Fitting a nanobody to a PadR family transcriptional regulator

This site on a PadR family transcriptional regulator from Actinoplanes rishiriensis posed a mixed chemical problem. Arginine and lysine side chains lay among aromatic rings and small nonpolar groups, spread over helix, strands and a loop. A binder had to accommodate charged groups that water solvates well while also covering the greasier surface beside them.

Target sequence: MQRVDTTQLLKGVLDLAVLAVLRDEDGYGYDILRRLRAAGLDDVGDASVYGTLRRLFNAGFLNTYVVPSDEGPHRKYYALNAAGRAELQRSGKIWQGFASIMEDLLRDRGAA

Starting nanobody (VHH) sequence: EVQLVESGGGLVQAGGSLRLSCVASGIIIDNDLLAWYRQPPGNERDWVATIWQTITYYADSVKGRFTVSRDNAKNTLYLQMNSLEPEDTATYYCWDENDNIWGQGTLVTVSS

The two are predicted to dock like this:
């Protein structure tokens, strides 16, 4: 049924969305979640974002750092590295092509 | 499942030392931001120490007395507590910031 296909699509979309959010500004897990939801991805869960960040970091797309503080809680911030910026461009271009195909398929006949 | 299990707590005289361990299972923590917190009887959880990679941070009340460390091969976080004071009496918890997972805690009692 379509639930399995939607799961795969959502997974691929979330990777790209997280890369795009981090292009705009570095962030930590909960901050990134808030920014994704503010952009309209209301159904994204904590575990999905944390899992995506771990996957992207392990793939070599992210740098991490902690802001020095004498007070907790500390947060690990994520930033795109050069490989992450390249991956965003590559995946973004693929998405744009796909979105263009879907727009064309969904266009009303005779619409202008 | 991801679990954090603290151990090494107990009763110790003021001026003594203890070493707490926090063993992680179900996840590899070597890239995670990890912390120790403590909850004194009848009080809220207070931040104690944070470690990310080799960078460490300490609450003022424990600086110079406590040392946080990690052993990635054993998937374990440590807290070496020296020069213990009665005010250090608390349940000590480890925390994995990446997944927001807490251990169940280990009780430390420091007698006068």
């Amino acid at each position: 049924m379509q639930r399995v296909d939607t799961t795969q699509l959502l997974k691929g979309v979330l990777d790209l969305a997280v890369l795009a959010v981090l292009r705009d500004e570095d962030g930590y897990g909960y901050d990134i979640l808030r920014r994704l939801r503010a952009a309209g991805l209301d159904d994204v869960g904590d575990a999905s974002v944390y899992g995506t960040l771990r996957r992207l970091f392990n793939a070599g797309f992210l740098n991490t750092y902690v802001v020095p503080s004498d007070e907790g809680p500390h947060r690990k911030y994520y930033a795109l590295n050069a490989a992450g910026r390249a991956e965003l461009q590559r995946s973004g271009k693929i998405w744009q092509g796909f979105a263009s195909i879907m727009e064309d398929l969904l266009r009303d006949r005779g619409a202008a | 499942e991801v679990q954090l299990v603290e151990s090494g707590g107990g009763l110790v005289q003021a001026g003594g030392s203890l070493r707490l361990s926090c063993v992680a299972s179900g996840i590899i923590i070597d890239n995670d931001l990890l912390a120790w917190y403590r909850q004194p009887p009848g009080n809220e959880r207070d931040w104690v120490a944070t470690i990310w990679q080799t960078i460490t941070y300490y609450a003022d009340s424990v600086k110079g007395r406590f040392t946080v460390s990690r052993d990635n091969a054993k998937n374990t976080l440590y807290l070496q507590m020296n020069s213990l004071e009665p005010e250090d009496t608390a349940t000590y918890y480890c925390w994995d910031e990446n997944d927001n997972i807490w251990g169940q805690g280990t009780l430390v009692t420091v007698s006068s």

Numbering ran sequentially along each chain, with no antibody scheme. All structures and binding effects described here came from computation, and none was measured. Each step was made on, and compared with, the best design so far, called the incumbent.

The first step, N98F in CDR3, was predicted to be very harmful. The binder's Asn98 had hydrogen-bonded to the target's Lys76 and Tyr78, and with phenylalanine the complex had no reliable pose. A bulky ring that could make neither bond was probably a poor match for these polar neighbours.

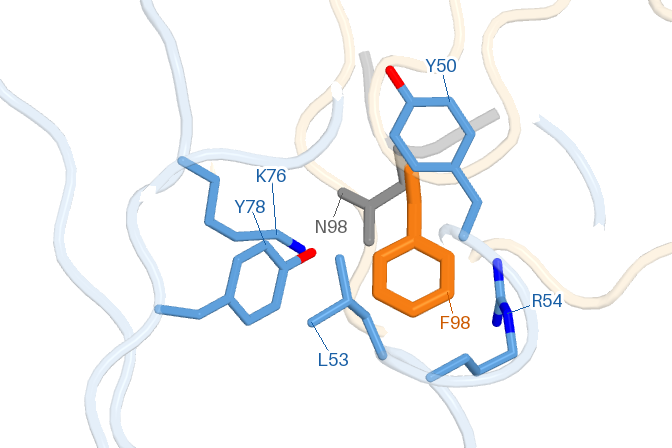
N98F near the target's Arg54, Lys76 and Tyr78, with the old side chain gray, the new one orange and target residues blue. In every panel, a dashed line is a polar contact in that particular model; the text follows the consensus of the predictions, so the two can differ.

Y57F, in CDR2, was predicted to be harmless but no real gain, so the incumbent stayed. The binder's Phe57 lay against the target's Val66, Pro68 and His74 just as tyrosine had. The ring apparently did the work, with little help from the hydroxyl.

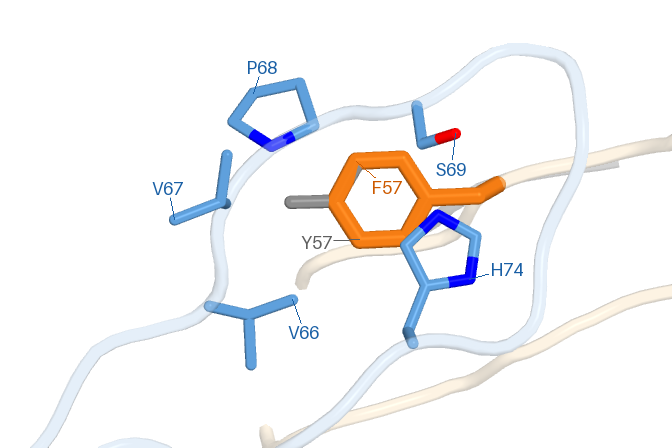
Y57F beside the target's Val66, Pro68 and His74.

Next came N31T+L33Y+W52V+E97D, predicted to be strongly harmful. The binder's Asn31 had made a backbone hydrogen bond to the target's Lys76, and Glu97 a salt bridge to its Arg75. Leu33 and Trp52 had both covered the target's Val66 and Lys76, with Trp52 extending to Thr64 and Tyr65. No dependable complex emerged, and the blame could not be assigned to one substitution.

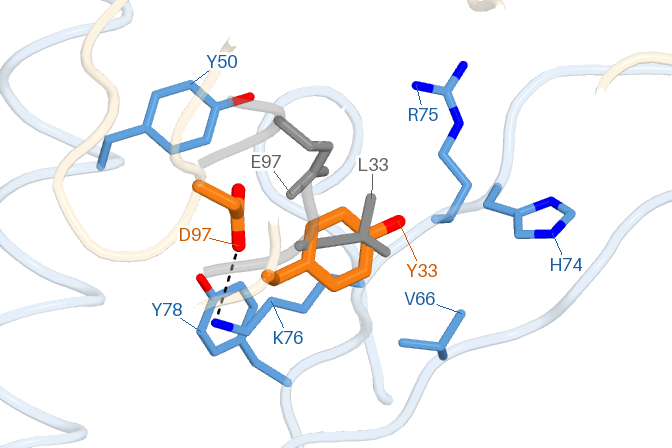
L33Y and E97D among the target's Val66, His74, Arg75 and Lys76.

On its own, L33Y in CDR1 was predicted to be harmful, though less severely. The binder's Leu33 had nestled among the target's Val66, His74, Arg75 and Lys76, whereas the tyrosine variant could not be placed with confidence. The space may have suited a compact aliphatic group better than a long, rigid ring.

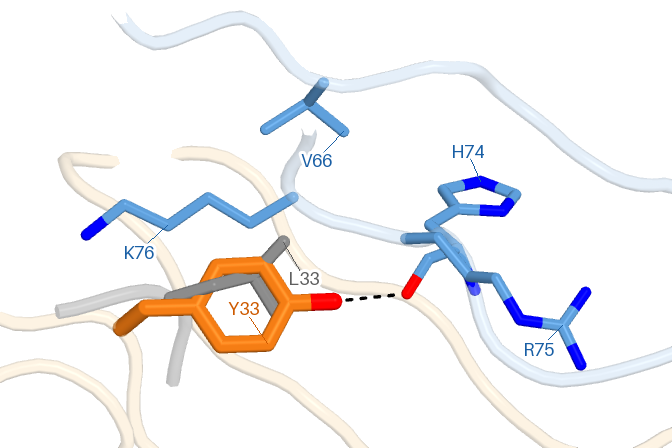
L33Y with the target's Val66, His74, Arg75 and Lys76.

For N31H+Y57R+E97N+D99Q, the prediction was very harmful, and the pose was uncertain. The binder gave up the acids that had paired with the target's Arg75 and Arg54, and an arginine replaced its ring over Val66 and Pro68. More positive charge against a basic surface was a plausible cause, although no substitution was isolated.

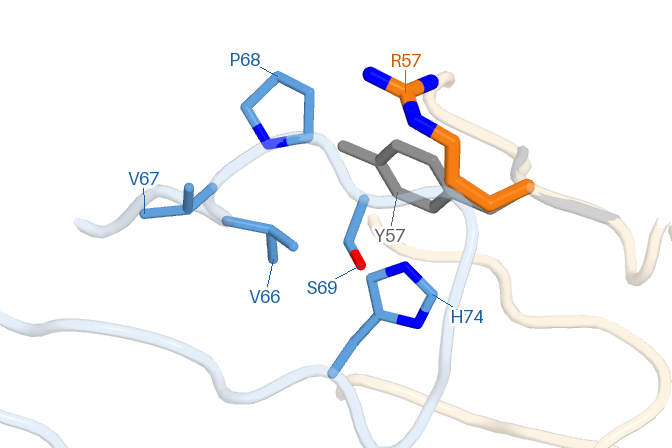
Y57R, laid onto the earlier design's pose, near the target's Val66, Pro68 and His74.

D99R in CDR3 was also predicted to be severely harmful. The binder's Asp99 had formed a salt bridge with the target's Arg54, and reversing the charge left no trustworthy pose. Repulsion between the arginines, or the added bulk, could have mattered as much as the missing bridge.

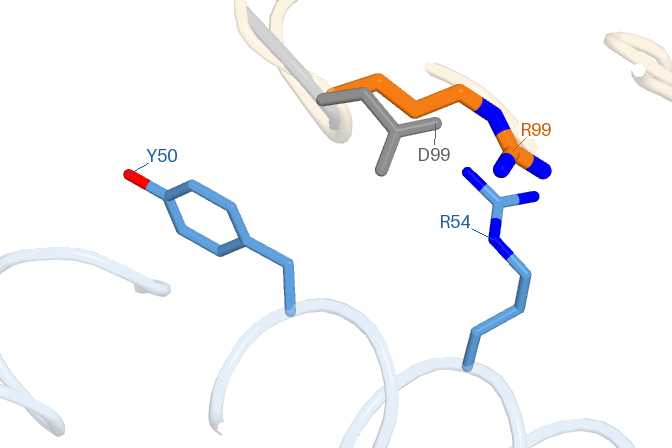
D99R, overlaid on the earlier design's pose, with the target's Tyr50 and Arg54.

The combination I27F+N31D+E97R+N98Q was predicted to be highly harmful, again without a settled complex. The binder's Ile27 had made no steady contact, but Arg97 put a positive charge where glutamate had paired with the target's Arg75. Gln98 also lengthened the amide that had reached the target's Lys76 and Tyr78. Either was a reasonable suspect, and the other substitutions were not cleared.

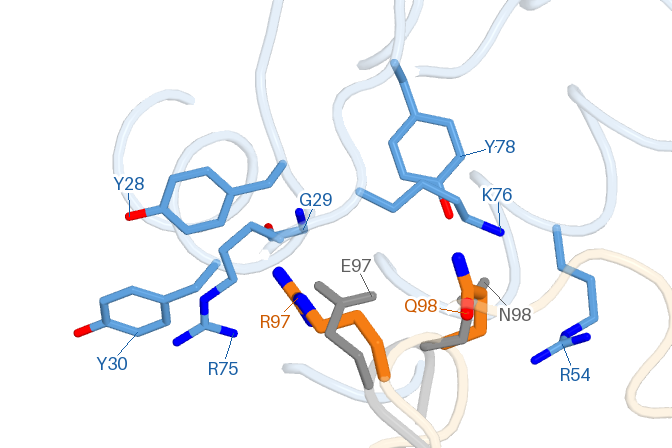
E97R and N98Q, superposed on the earlier design's pose, near the target's Arg75, Lys76 and Tyr78.

With D32H in CDR1, the predicted effect was very harmful. The binder's Asp32 had been salt-bridged to the target's Arg54, and the histidine variant found no convincing pose. A larger, mostly neutral ring presumably could not stand in for that carboxylate.

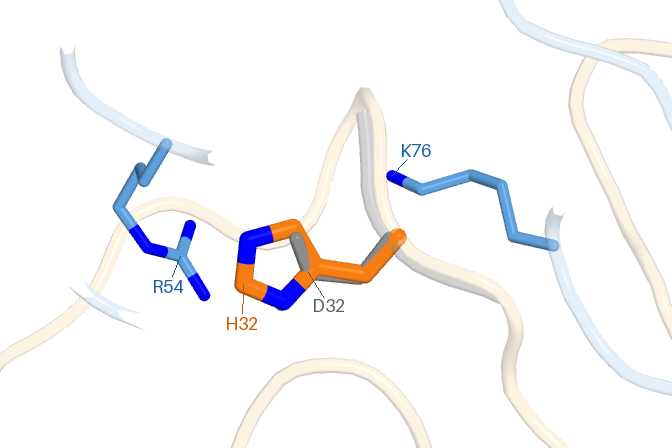
D32H, placed on the earlier design's pose, beside the target's Arg54 and Lys76.

N98D was predicted to be very helpful and became the incumbent. Where the binder's Asn98 had hydrogen-bonded to the target's Lys76 and Tyr78, Asp98 pressed against Lys76 and formed a salt bridge with it. Aspartate has nearly the shape of asparagine, so it probably added charge attraction without needing more room, outweighing the lost bond to Tyr78.

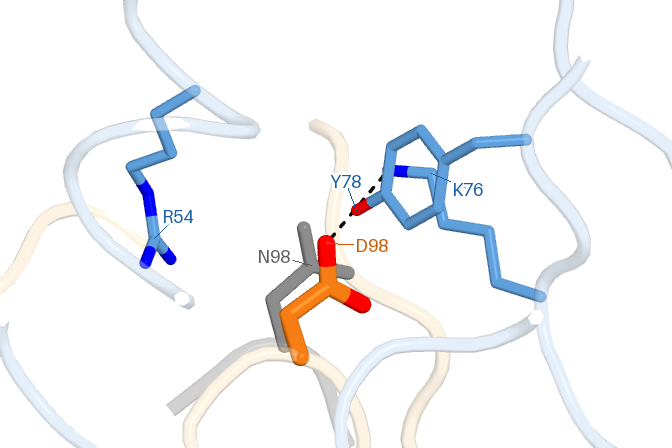
N98D with the target's Arg54, Lys76 and Tyr78.

Made on that design, D32E+L33G+E97Q+D98N was predicted to be strongly harmful, with no reliable pose. It undid the new salt bridge, lengthened the acid facing the target's Arg54 and removed the binder's Leu33 side chain. It also neutralized Glu97, which by then rested on the target's Arg75 and hydrogen-bonded to the Lys76 backbone. These effects could not be separated.

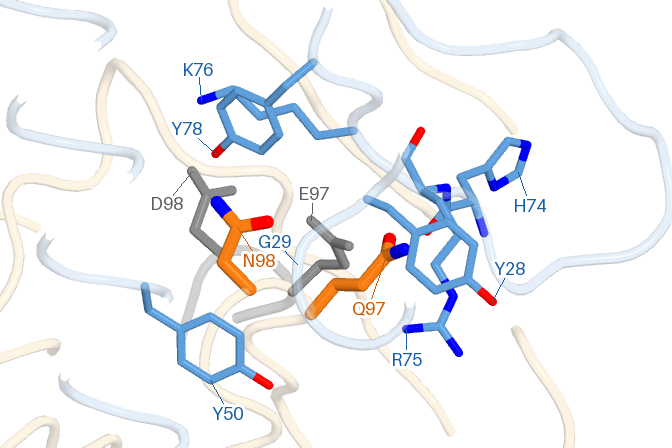
E97Q and D98N, laid onto the earlier design's pose, near the target's Arg75, Lys76 and Tyr78.

D98Y was likewise predicted to be very harmful. The acid that had paired with the target's Lys76 was gone, and the complex could not be modelled confidently. As with phenylalanine, the ring may have been too large, and a hydroxyl offered no rescue.

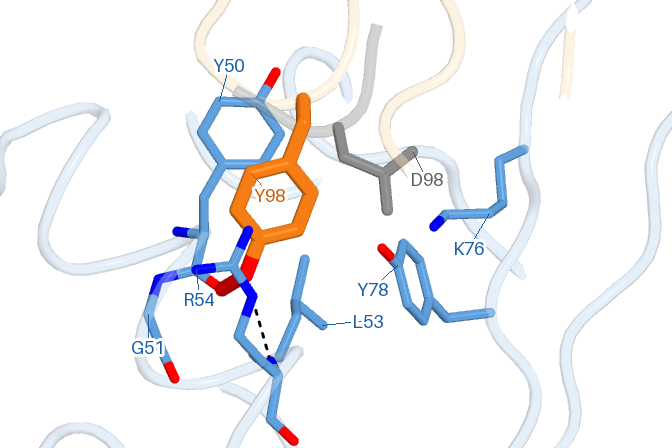
D98Y among the target's Tyr50, Arg54, Lys76 and Tyr78.

Then I28D+Y57W+D99V+N100S was predicted to be helpful, and the whole set was carried forward. In CDR1, the binder's Ile28 had only grazed the target's Arg54, while Asp28 made a backbone hydrogen bond to it. Trp57 kept the packing on the target's Val66 and His74 but not Pro68. Val99 gave up the Arg54 salt bridge and only brushed that residue and Tyr50, and Ser100 lay against Tyr50 as asparagine had.

Elsewhere, the binder's Leu33 lost the target's Arg75, and its Trp95 lost Pro73. No single substitution could be credited, but the salt bridge from position 99 was evidently dispensable in this setting.

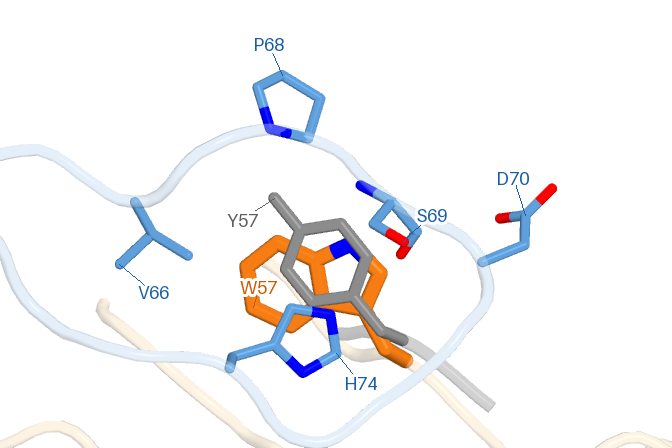
Y57W beside the target's Val66, Pro68, Ser69 and His74.

S100A, in CDR3, was predicted to be helpful and gave the next incumbent. The binder's serine and alanine both sat against the target's Tyr50, so the contacts alone did not explain the gain. A methyl group may simply have been cheaper to bury against the ring than a hydroxyl.

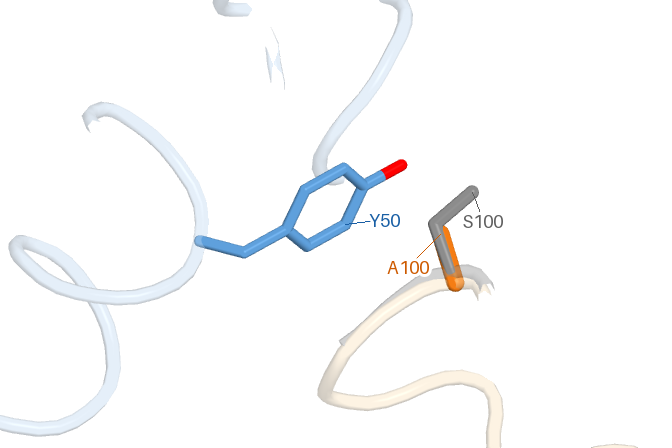
S100A next to the target's Tyr50.

The prediction for D98H was severely harmful. Histidine displaced the binder's acidic partner for the target's Lys76, and no credible pose remained. Together with the phenylalanine and tyrosine results, this suggested that rings fitted poorly here, whether polar or not.

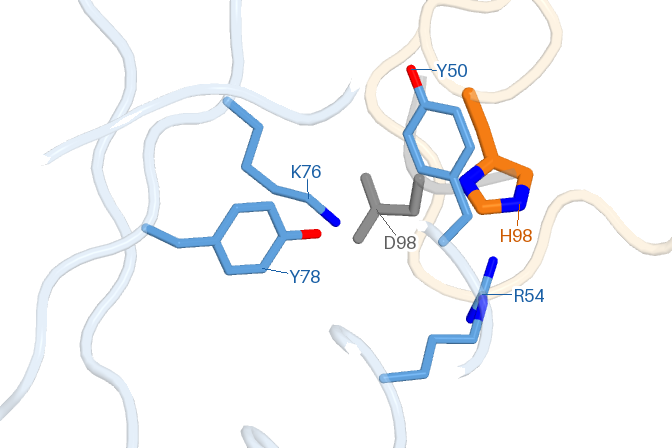
D98H near the target's Arg54, Lys76 and Tyr78.

E97Y in CDR3 was predicted to be very harmful. By now the binder's Glu97 made only glancing contact with the target's Tyr50, His74, Arg75 and Lys76. Tyr97 looked better locally, packing against His74 and hydrogen-bonding to the Pro73 backbone, but the binder's Trp52 lost the target's Thr64 and Tyr65. The ring may have shifted the binder, and losing a negative charge near basic residues may have added to the cost.

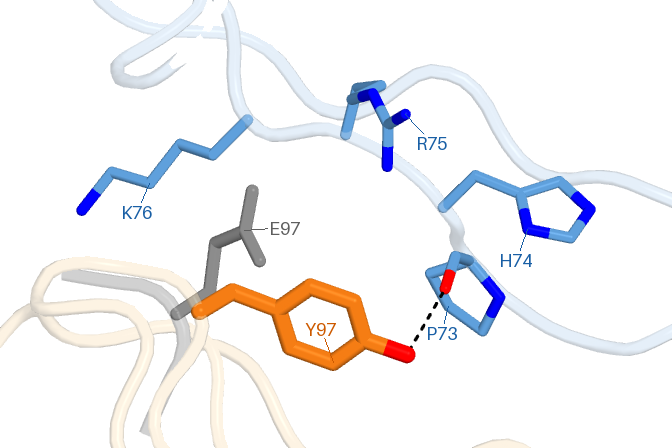
E97Y with the target's Pro73, His74, Arg75 and Lys76.

In CDR2, T50V was predicted to be harmful. Valine, much like threonine in shape, still touched the target's His74 but could not hydrogen-bond to it. The binder's framework Trp47 also lost the target's Glu71 and Gly72, which suggested that the hydroxyl had helped hold this target loop in place.

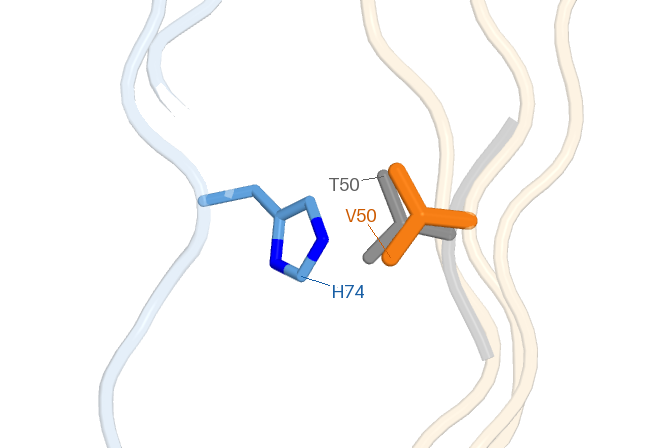
T50V beside the target's His74.

V99G was predicted to be harmful as well. The binder's valine and glycine both only skimmed the target's Tyr50 and Arg54, so the contacts gave no explanation. Glycine may have made CDR3 too flexible next to Asp98.

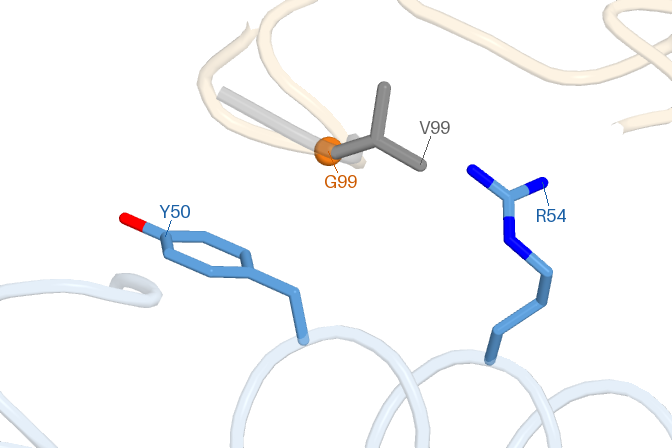
V99G near the target's Tyr50 and Arg54.

The best design overall was therefore the one reached with S100A. It carried I28D+Y57W+N98D+D99V+N100A relative to the start, had a confidently modelled interface and was predicted to bind far better.

Final nanobody sequence: EVQLVESGGGLVQAGGSLRLSCVASGIDIDNDLLAWYRQPPGNERDWVATIWQTITWYADSVKGRFTVSRDNAKNTLYLQMNSLEPEDTATYYCWDEDVAIWGQGTLVTVSS

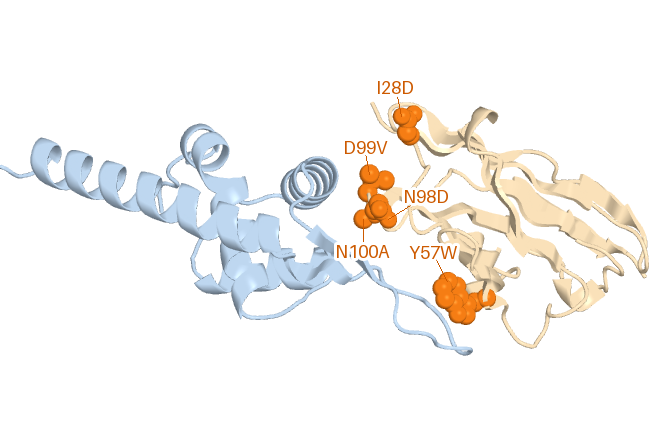
The whole final complex, with the target pale blue, the binder pale orange and side chains that differ from the start as orange spheres.

Taken together, the predictions favored short acids facing the target's basic residues, namely the binder's Asp98 at Lys76 and Asp32 at Arg54. The binder's Asp28 and Asn31 added backbone hydrogen bonds to Arg54 and Lys76 respectively, and Asn31 also rested on the target's Phe57. Glutamate remained the preferred residue at binder position 97 despite its light contact.

Along the target's strand and loop, the predictions favored nonpolar cover with a well-placed hydroxyl. The binder's Leu33, Trp52 and an aromatic residue at 57 surrounded the target's Val66, with Trp57 also hydrogen-bonding to the Ser69 backbone in the final model. The binder's Thr50 bonded to the target's His74, while framework Tyr37 lay on Pro73 and Trp47 along Glu71 to His74. Against the target's Tyr50, alanine was preferred to serine at binder position 100.

The changes to avoid, by these predictions, were rings at binder position 98, tyrosine at 33 or 97, histidine at 32, arginine or glycine at 99, and loss of the hydroxyl at 50.